The starting design is a nanobody that sits against a mostly helical surface of a tetratricopeptide (TPR_1) repeat-containing protein from Caldicellulosiruptor. All structures and binding changes here are computed predictions, not measurements.

Target: MAEWWEIKLNPKKLKKMIETKLEEIKNDERYGIMDNFAFIAAGRYYMYLGDFEEGKKYILKAIEVKKKDIDTFIKECGYESEAVAINKVRLAKMYRWVGEMDKLKQECLEAANIFRKIYEEEKKTDSVLVLYPDSSRDFYVAWSAAEYYLGNYQMAVDVEKIYAKNTFGIVSSGLAEYILKKDVQALKNQIKILVEGIIEFKCAPNYDTNVYDPWHWYEEAKKIAGLPGIFSLFDLSPPLLPIW

Starting nanobody: QVQLQESGGGLVQAGGSLRLSCTTSGFTPSDVVDSWFRQAPGEEREFVGAIDSNGFRTDYADSVEGRFTISRDNAKNTFYLQMNSLKTEDTAVYYCARLYGDFGRARHPQAYHVWGQGTQVTVSS

Predicted structure:
């Protein structure tokens, strides 16, 4: 019997989706293309199929590609650039999926320091970041996620106040607020919203929704709540707000 | 440092077609936005279209949607602007540009990190 928080995936469909992604990866490699998204998709599909060793193998490949991307962004934009900071958070999320919690926190710390510095400097100018925050969704979503993983929950909430004037809320900021307020019911509601959205929009457990990434935050919300999930396999820390 | 070089500009009659190319000097990383802008004399630089690093997302200015198509060939480190049904008001210098980051900023020229030198497109009646 499926629980209200549980999403059951069809193993036959997962195997077919894996085959498709492996063929895309093989074809890309013939032309010297490194497709970070295909590695993430294959890895996550394997994990939901229950093959965690093969899943981890592909997420580690995605990590190596992202590290090269970050080196390029440092060269092109400088270390203290939003491109570097956003992509450090994307890298941290990949570390989350393979249980590398110390590396996750190191990347989030570096990213958060960059985000804070950029925001304070750009408040002094007519920048897109400050004048059009809804056009800078990746910046604020990534900044909130970094602060969340550092345990800076009030800062994660404050980031949403800057961003969310007219827009979709930031899941990491919501989770941070529920933890601060010990709001078990709000956490349950968030999990229901994520489950319903994944099912209604038929979201595959891949990275195609880069900014939102509902499967990542679904697994994170379950971990906070003390529910079974992928993150509970790799992260043995106690739940922050158990819903029992 | 990455360099962007436009090619394919020229003179074309109204109703005609032209294909612009932007060649980048290196491998395309994940999570970049590549775009085309144009600037007519005395005007501000205008957004034309954008494509993400893997081609999944595209965006077009209303004035060109349905007539222009942006595409990319990462094996050749090149992205393209196919311009069909050209009008005299499409006359401008066309620039390619790269943004490292947020696709939500694709329409804002001040967000872009690297620019090409520009190529002239002239549409005669």

Numbering is sequential along each chain, with no antibody scheme. In CDR1, Pro29 and Val32 rest on target Phe73, Ser30 hydrogen-bonds to target Asp69, and Asp31 pairs with target Lys66 and Arg90. CDR3 stretches from Tyr100, also on target Phe73, to His108 on target Val128 and Tyr132. CDR2 and the framework add further contacts.

## Mutant 1: Asn54→Leu

Asn54 in CDR2 lies against target Phe37. Leucine here is predicted to be harmful, so the starting design remains the current lead. It touches target Asp35 as well as Phe37, but CDR3 loses contacts with target Ser135 and Ser136, which may outweigh the added packing.

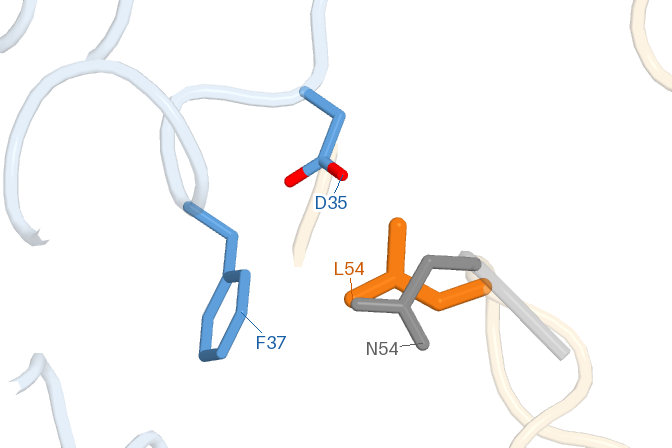
Asn54→Leu beside target Asp35 and Phe37, with the old side chain gray, the new one orange and target residues blue. Throughout, dashed lines are the polar contacts of just the one model drawn; the text counts only contacts that most of the models share.

## Mutant 2: His108→Phe

His108 in CDR3 touches target Val128 and Tyr132 and hydrogen-bonds to Ser135. With phenylalanine the modelled interface improves, and this becomes the current lead. The new ring gives up the hydrogen bond and sits against target Val128 and Ser135, suggesting that this patch suits a nonpolar aromatic.

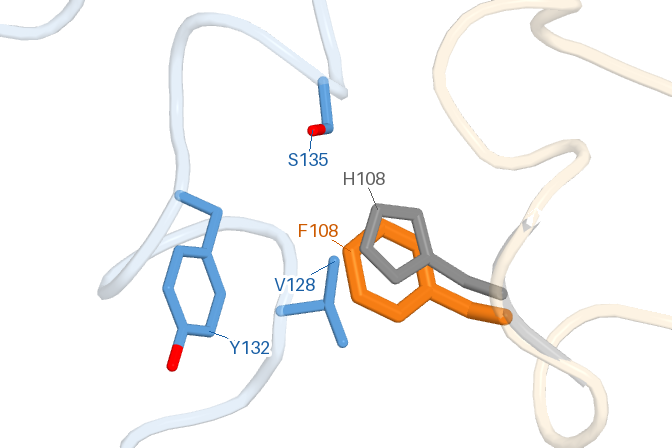
His108→Phe with target Val128, Tyr132 and Ser135.

## Mutant 3: Arg57→Asn

Arg57 in CDR2 only grazes target Asp138 and Val211. Asparagine is predicted to be harmless but no improvement, and is not kept. It makes no lasting target contact, and CDR3 sheds some hydrogen bonds to the target backbone. The arginine apparently contributes little at this stage.

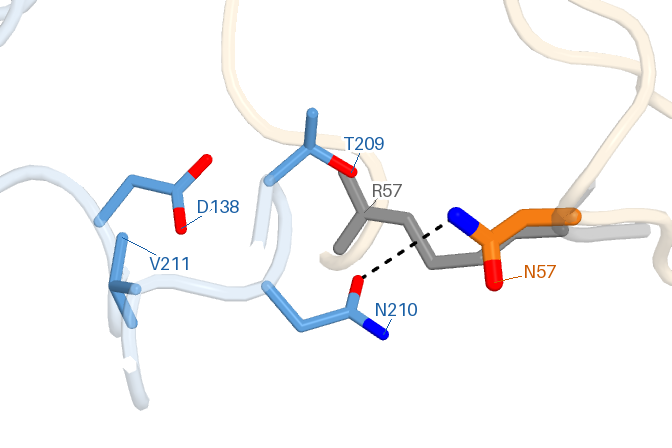
Arg57→Asn near target Asp138, Asn210 and Val211.

## Mutant 4: Ser30→Thr and Phe108→Ser

Ser30 in CDR1 hydrogen-bonds to target Asn36 and Asp69, while Phe108 in CDR3 covers target Val128 and Ser135. The modelled interface deteriorates sharply, and the pair is dropped. The nanobody can no longer be placed reliably. Losing the ring is a plausible cause, but threonine's extra methyl could also interfere.

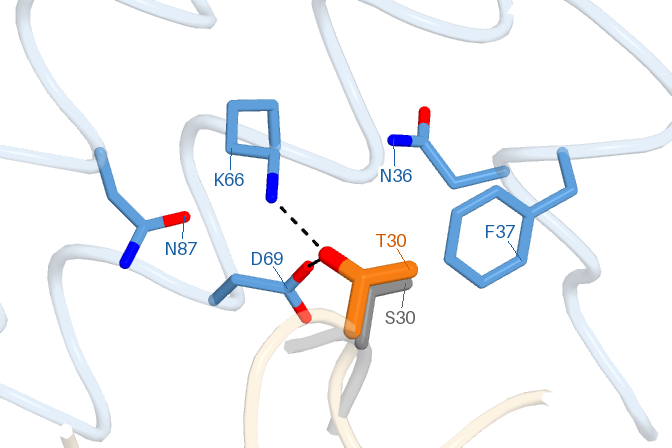
Ser30→Thr among target Asn36, Lys66 and Asp69.

## Mutant 5: Tyr100→Asp

Tyr100 in CDR3 nestles against target Phe73, Glu76 and Cys77. Aspartate is predicted to be very harmful, so tyrosine stays. There is no dependable pose to inspect, but trading a broad ring for a small acid probably removes packing and puts negative charge beside target Glu76.

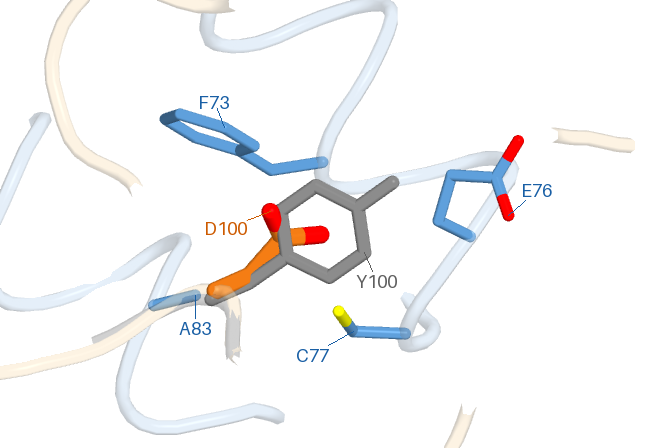
Tyr100→Asp laid onto the earlier pose, with target Phe73, Glu76 and Cys77.

## Mutant 6: Phe56→Tyr and Arg105→Lys

Phe56 in CDR2 brushes target Thr209. Arg105 in CDR3 forms a salt bridge with target Glu82 and hydrogen-bonds to Ser136 and the Ser135 backbone. Together the substitutions are predicted to be helpful, and both join the current lead.

Lys105 keeps the salt bridge and lies along target Val128 and Ser136, while binder Phe27 picks up target Gly32. Tyr56 makes no consistent contact, so lysine seems the likelier contributor, though neither substitution is tested alone.

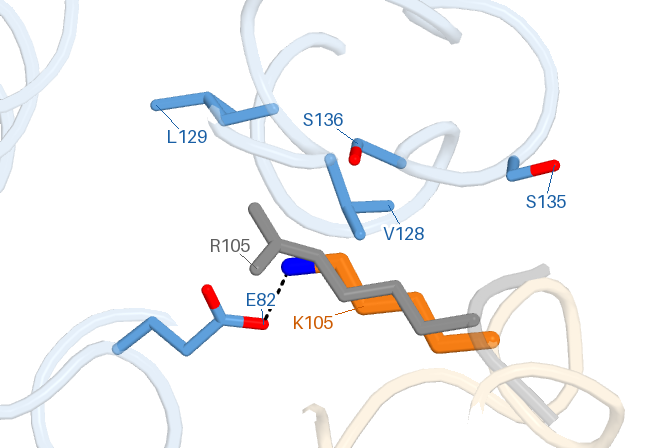
Arg105→Lys with target Glu82, Val128, Ser135 and Ser136.

## Mutant 7: Phe103→Lys

Phe103 in CDR3 makes only glancing contact with target Asp138. The modelled interface improves greatly with lysine, which is carried forward.

The Lys103 backbone now hydrogen-bonds to target Asp138, and the backbone of binder Asp102 to target Glu82. The loop may therefore be better seated, with its new positive charge suiting these acidic neighbours. The gain comes despite Lys103 lying near the target's positive Arg90, and binder Phe27 losing contact with target Gly32 through Met34.

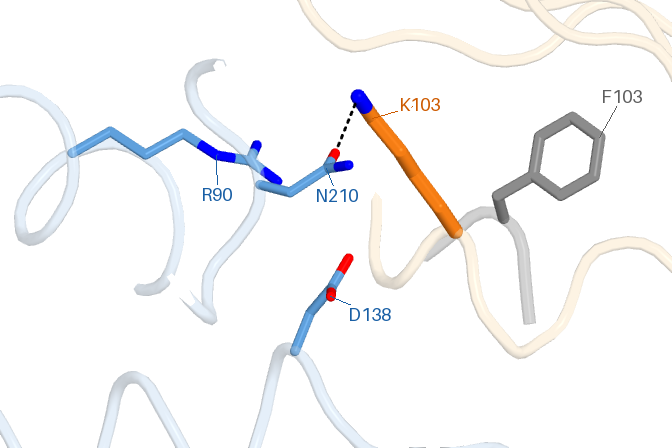
Phe103→Lys with target Arg90, Asp138 and Asn210.

## Mutant 8: Ser30→Glu

Binder Ser30 touches target Asn36 and hydrogen-bonds to target Asp69 through both side chain and backbone. Glutamate is predicted to be harmful and is set aside. It gains hydrogen bonds to target Asn36 and the Phe37 backbone, but loses the side-chain bond to Asp69. Repulsion from target Asp35 and Asp69 probably adds to the cost.

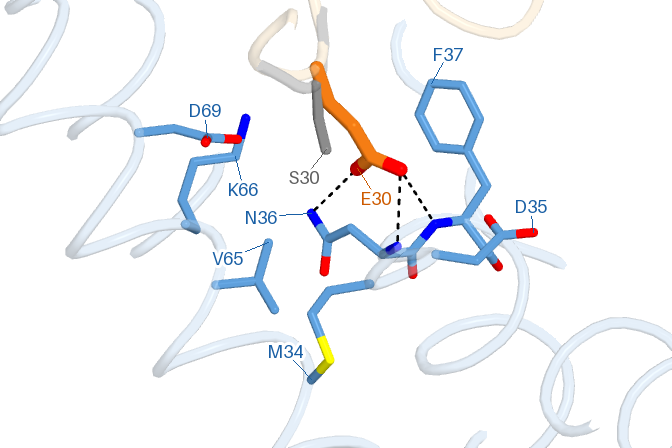
Ser30→Glu among target Asp35, Asn36, Phe37 and Asp69.

## Mutant 9: Gly101→Lys and Phe108→Leu

In CDR3, Gly101 skims target Glu82, Ala83 and Ile86, and Phe108 now rests on target Val128, Tyr132 and Ser135. The modelled interface deteriorates severely, leaving the current lead unchanged. No trustworthy pose emerges. Lysine may not fit where glycine sits, or leucine may be a poor replacement for the ring; this mutant cannot separate the two.

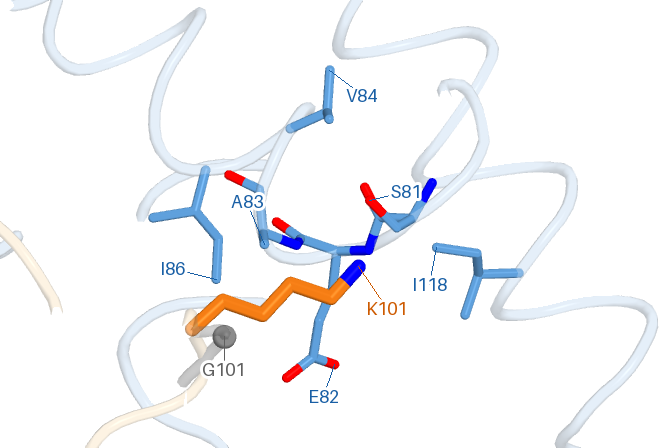
Gly101→Lys laid onto the earlier pose, with target Glu82, Ala83 and Ile86.

## Mutant 10: Asp102→Trp

Asp102 in CDR3 hydrogen-bonds to the backbone of target Arg137, Asp138 and Phe139, and through its own backbone to target Glu82. Tryptophan is predicted to be very harmful and is discarded. It leans on target Glu82 and Asp138 without making those bonds, and binder Lys103 also loses its bond to Asp138. A small carboxylate seems well matched to the backbone NH groups here, even with acids nearby.

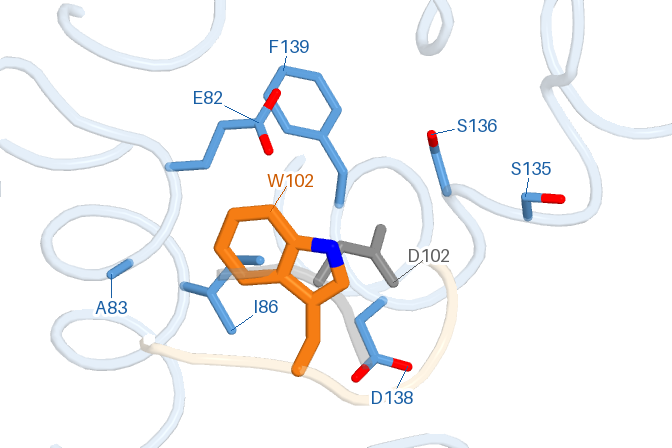
Asp102→Trp with target Glu82, Ser136, Asp138 and Phe139.

## Mutant 11: Tyr100→Ile

Here a branched aliphatic group replaces the binder ring that covers target Phe73, Glu76 and Cys77. The modelled interface deteriorates, and Tyr100 is retained. Isoleucine reaches the same target residues plus Ala83, so the contacts alone do not explain the loss. A flat ring may simply fit better.

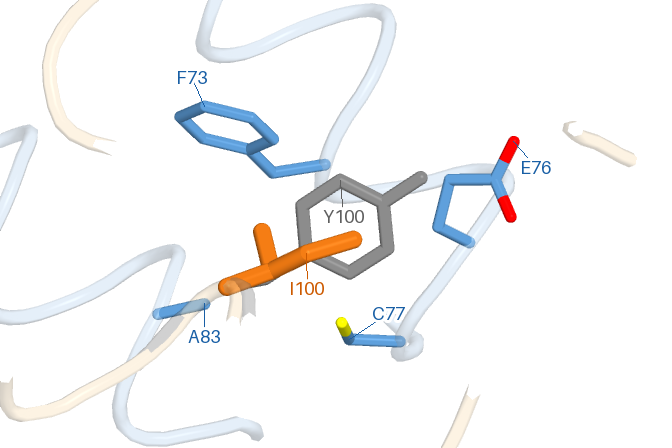
Tyr100→Ile against target Phe73, Glu76, Cys77 and Ala83.

## Mutant 12: Ser30→Ile and Tyr100→Gly

Binder Ser30 bonds to target Asp69, and binder Tyr100 occupies the patch around target Phe73. Replacing both is predicted to be highly harmful, and neither substitution is kept. The binding pose becomes uncertain. Losing serine's hydroxyl and losing tyrosine's ring could each contribute, in unknown shares.

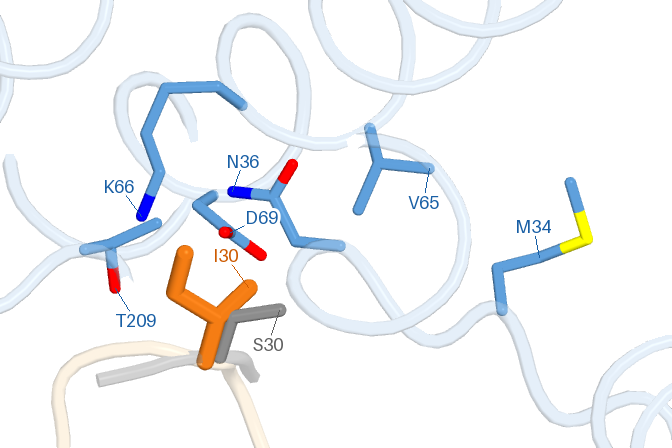
Ser30→Ile laid onto the earlier pose, with target Asn36, Lys66 and Asp69.

## Mutant 13: Arg57→Leu and Asp102→Gln

In the current lead, Arg57 hydrogen-bonds to target Asn210, and Asp102 to the target backbone from Arg137 to Phe139. The modelled interface deteriorates markedly, so both originals stay.

Leu57 finds no stable partner. Gln102 hydrogen-bonds to target Glu82 and touches Ile86, but the bonds to the target backbone disappear, as does binder Lys103's bond to target Asp138. The resemblance to Asp102→Trp points toward position 102, although Leu57 may share the blame.

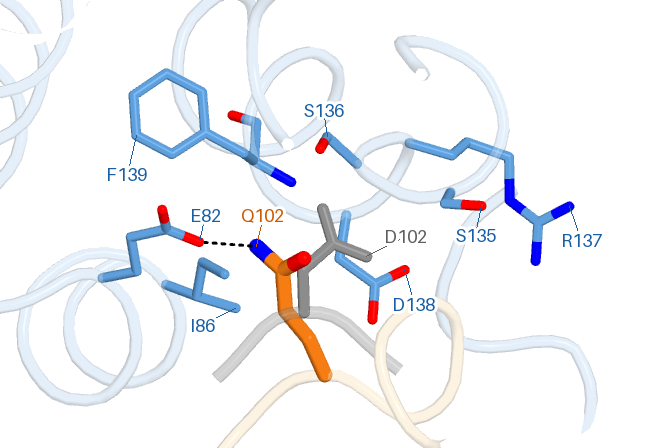
Asp102→Gln with target Glu82, Ile86 and Arg137 through Phe139.

## Mutant 14: Pro29→Ser

Pro29 in CDR1 rests on target Phe73. Serine is predicted to be harmful and is not adopted. It hydrogen-bonds to target Asp69, but binder Ser30 trades its own Asp69 bonds for one to target Asn36, and binder Phe27 now touches target Thr72 and Phe73. Proline probably holds the loop in a more favorable shape.

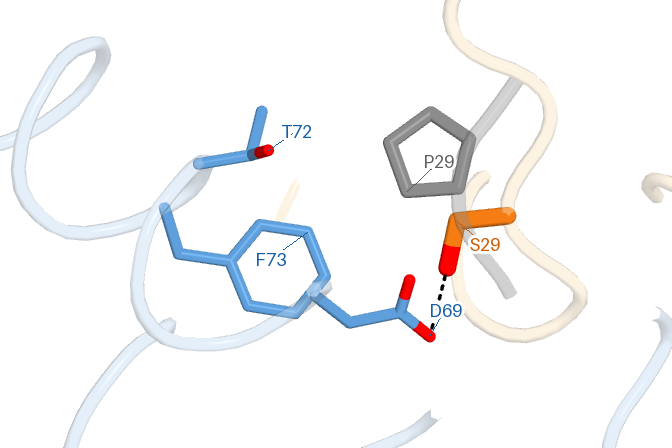
Pro29→Ser with target Asp69, Thr72 and Phe73.

## What the predictions favor

The best design is mutant 7, carrying Phe56→Tyr, Phe103→Lys, Arg105→Lys and His108→Phe. Its interface is confidently modelled and predicted to be far better than the starting one.

Final nanobody: QVQLQESGGGLVQAGGSLRLSCTTSGFTPSDVVDSWFRQAPGEEREFVGAIDSNGYRTDYADSVEGRFTISRDNAKNTFYLQMNSLKTEDTAVYYCARLYGDKGKARFPQAYHVWGQGTQVTVSS

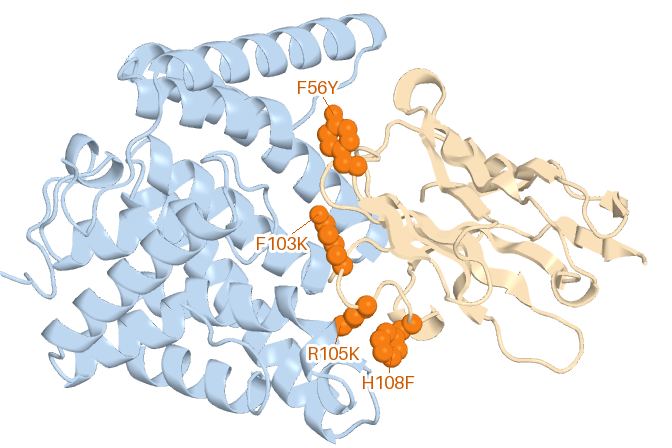
The final complex, with the target pale blue, the nanobody pale orange and the substituted side chains as orange spheres.

CDR3 carries much of the modelled interface. The predictions favor tyrosine at 100 against target Phe73, aspartate at 102 to meet the target backbone at Arg137 through Phe139, and phenylalanine at 108 over target Val128. Lysine is favored over phenylalanine at 103, near target Asp138, and a positive side chain at 105 pairs with target Glu82. In CDR1, they favor Pro29 followed by the small, polar Ser30, which bonds to target Asp69.

The substitutions to avoid, on these predictions, are acids at binder positions 30 and 100, longer or bulkier side chains at 102, and loss of the ring at 29 or 100. Removing the ring at 108 also looks risky, though it is only tried alongside other substitutions.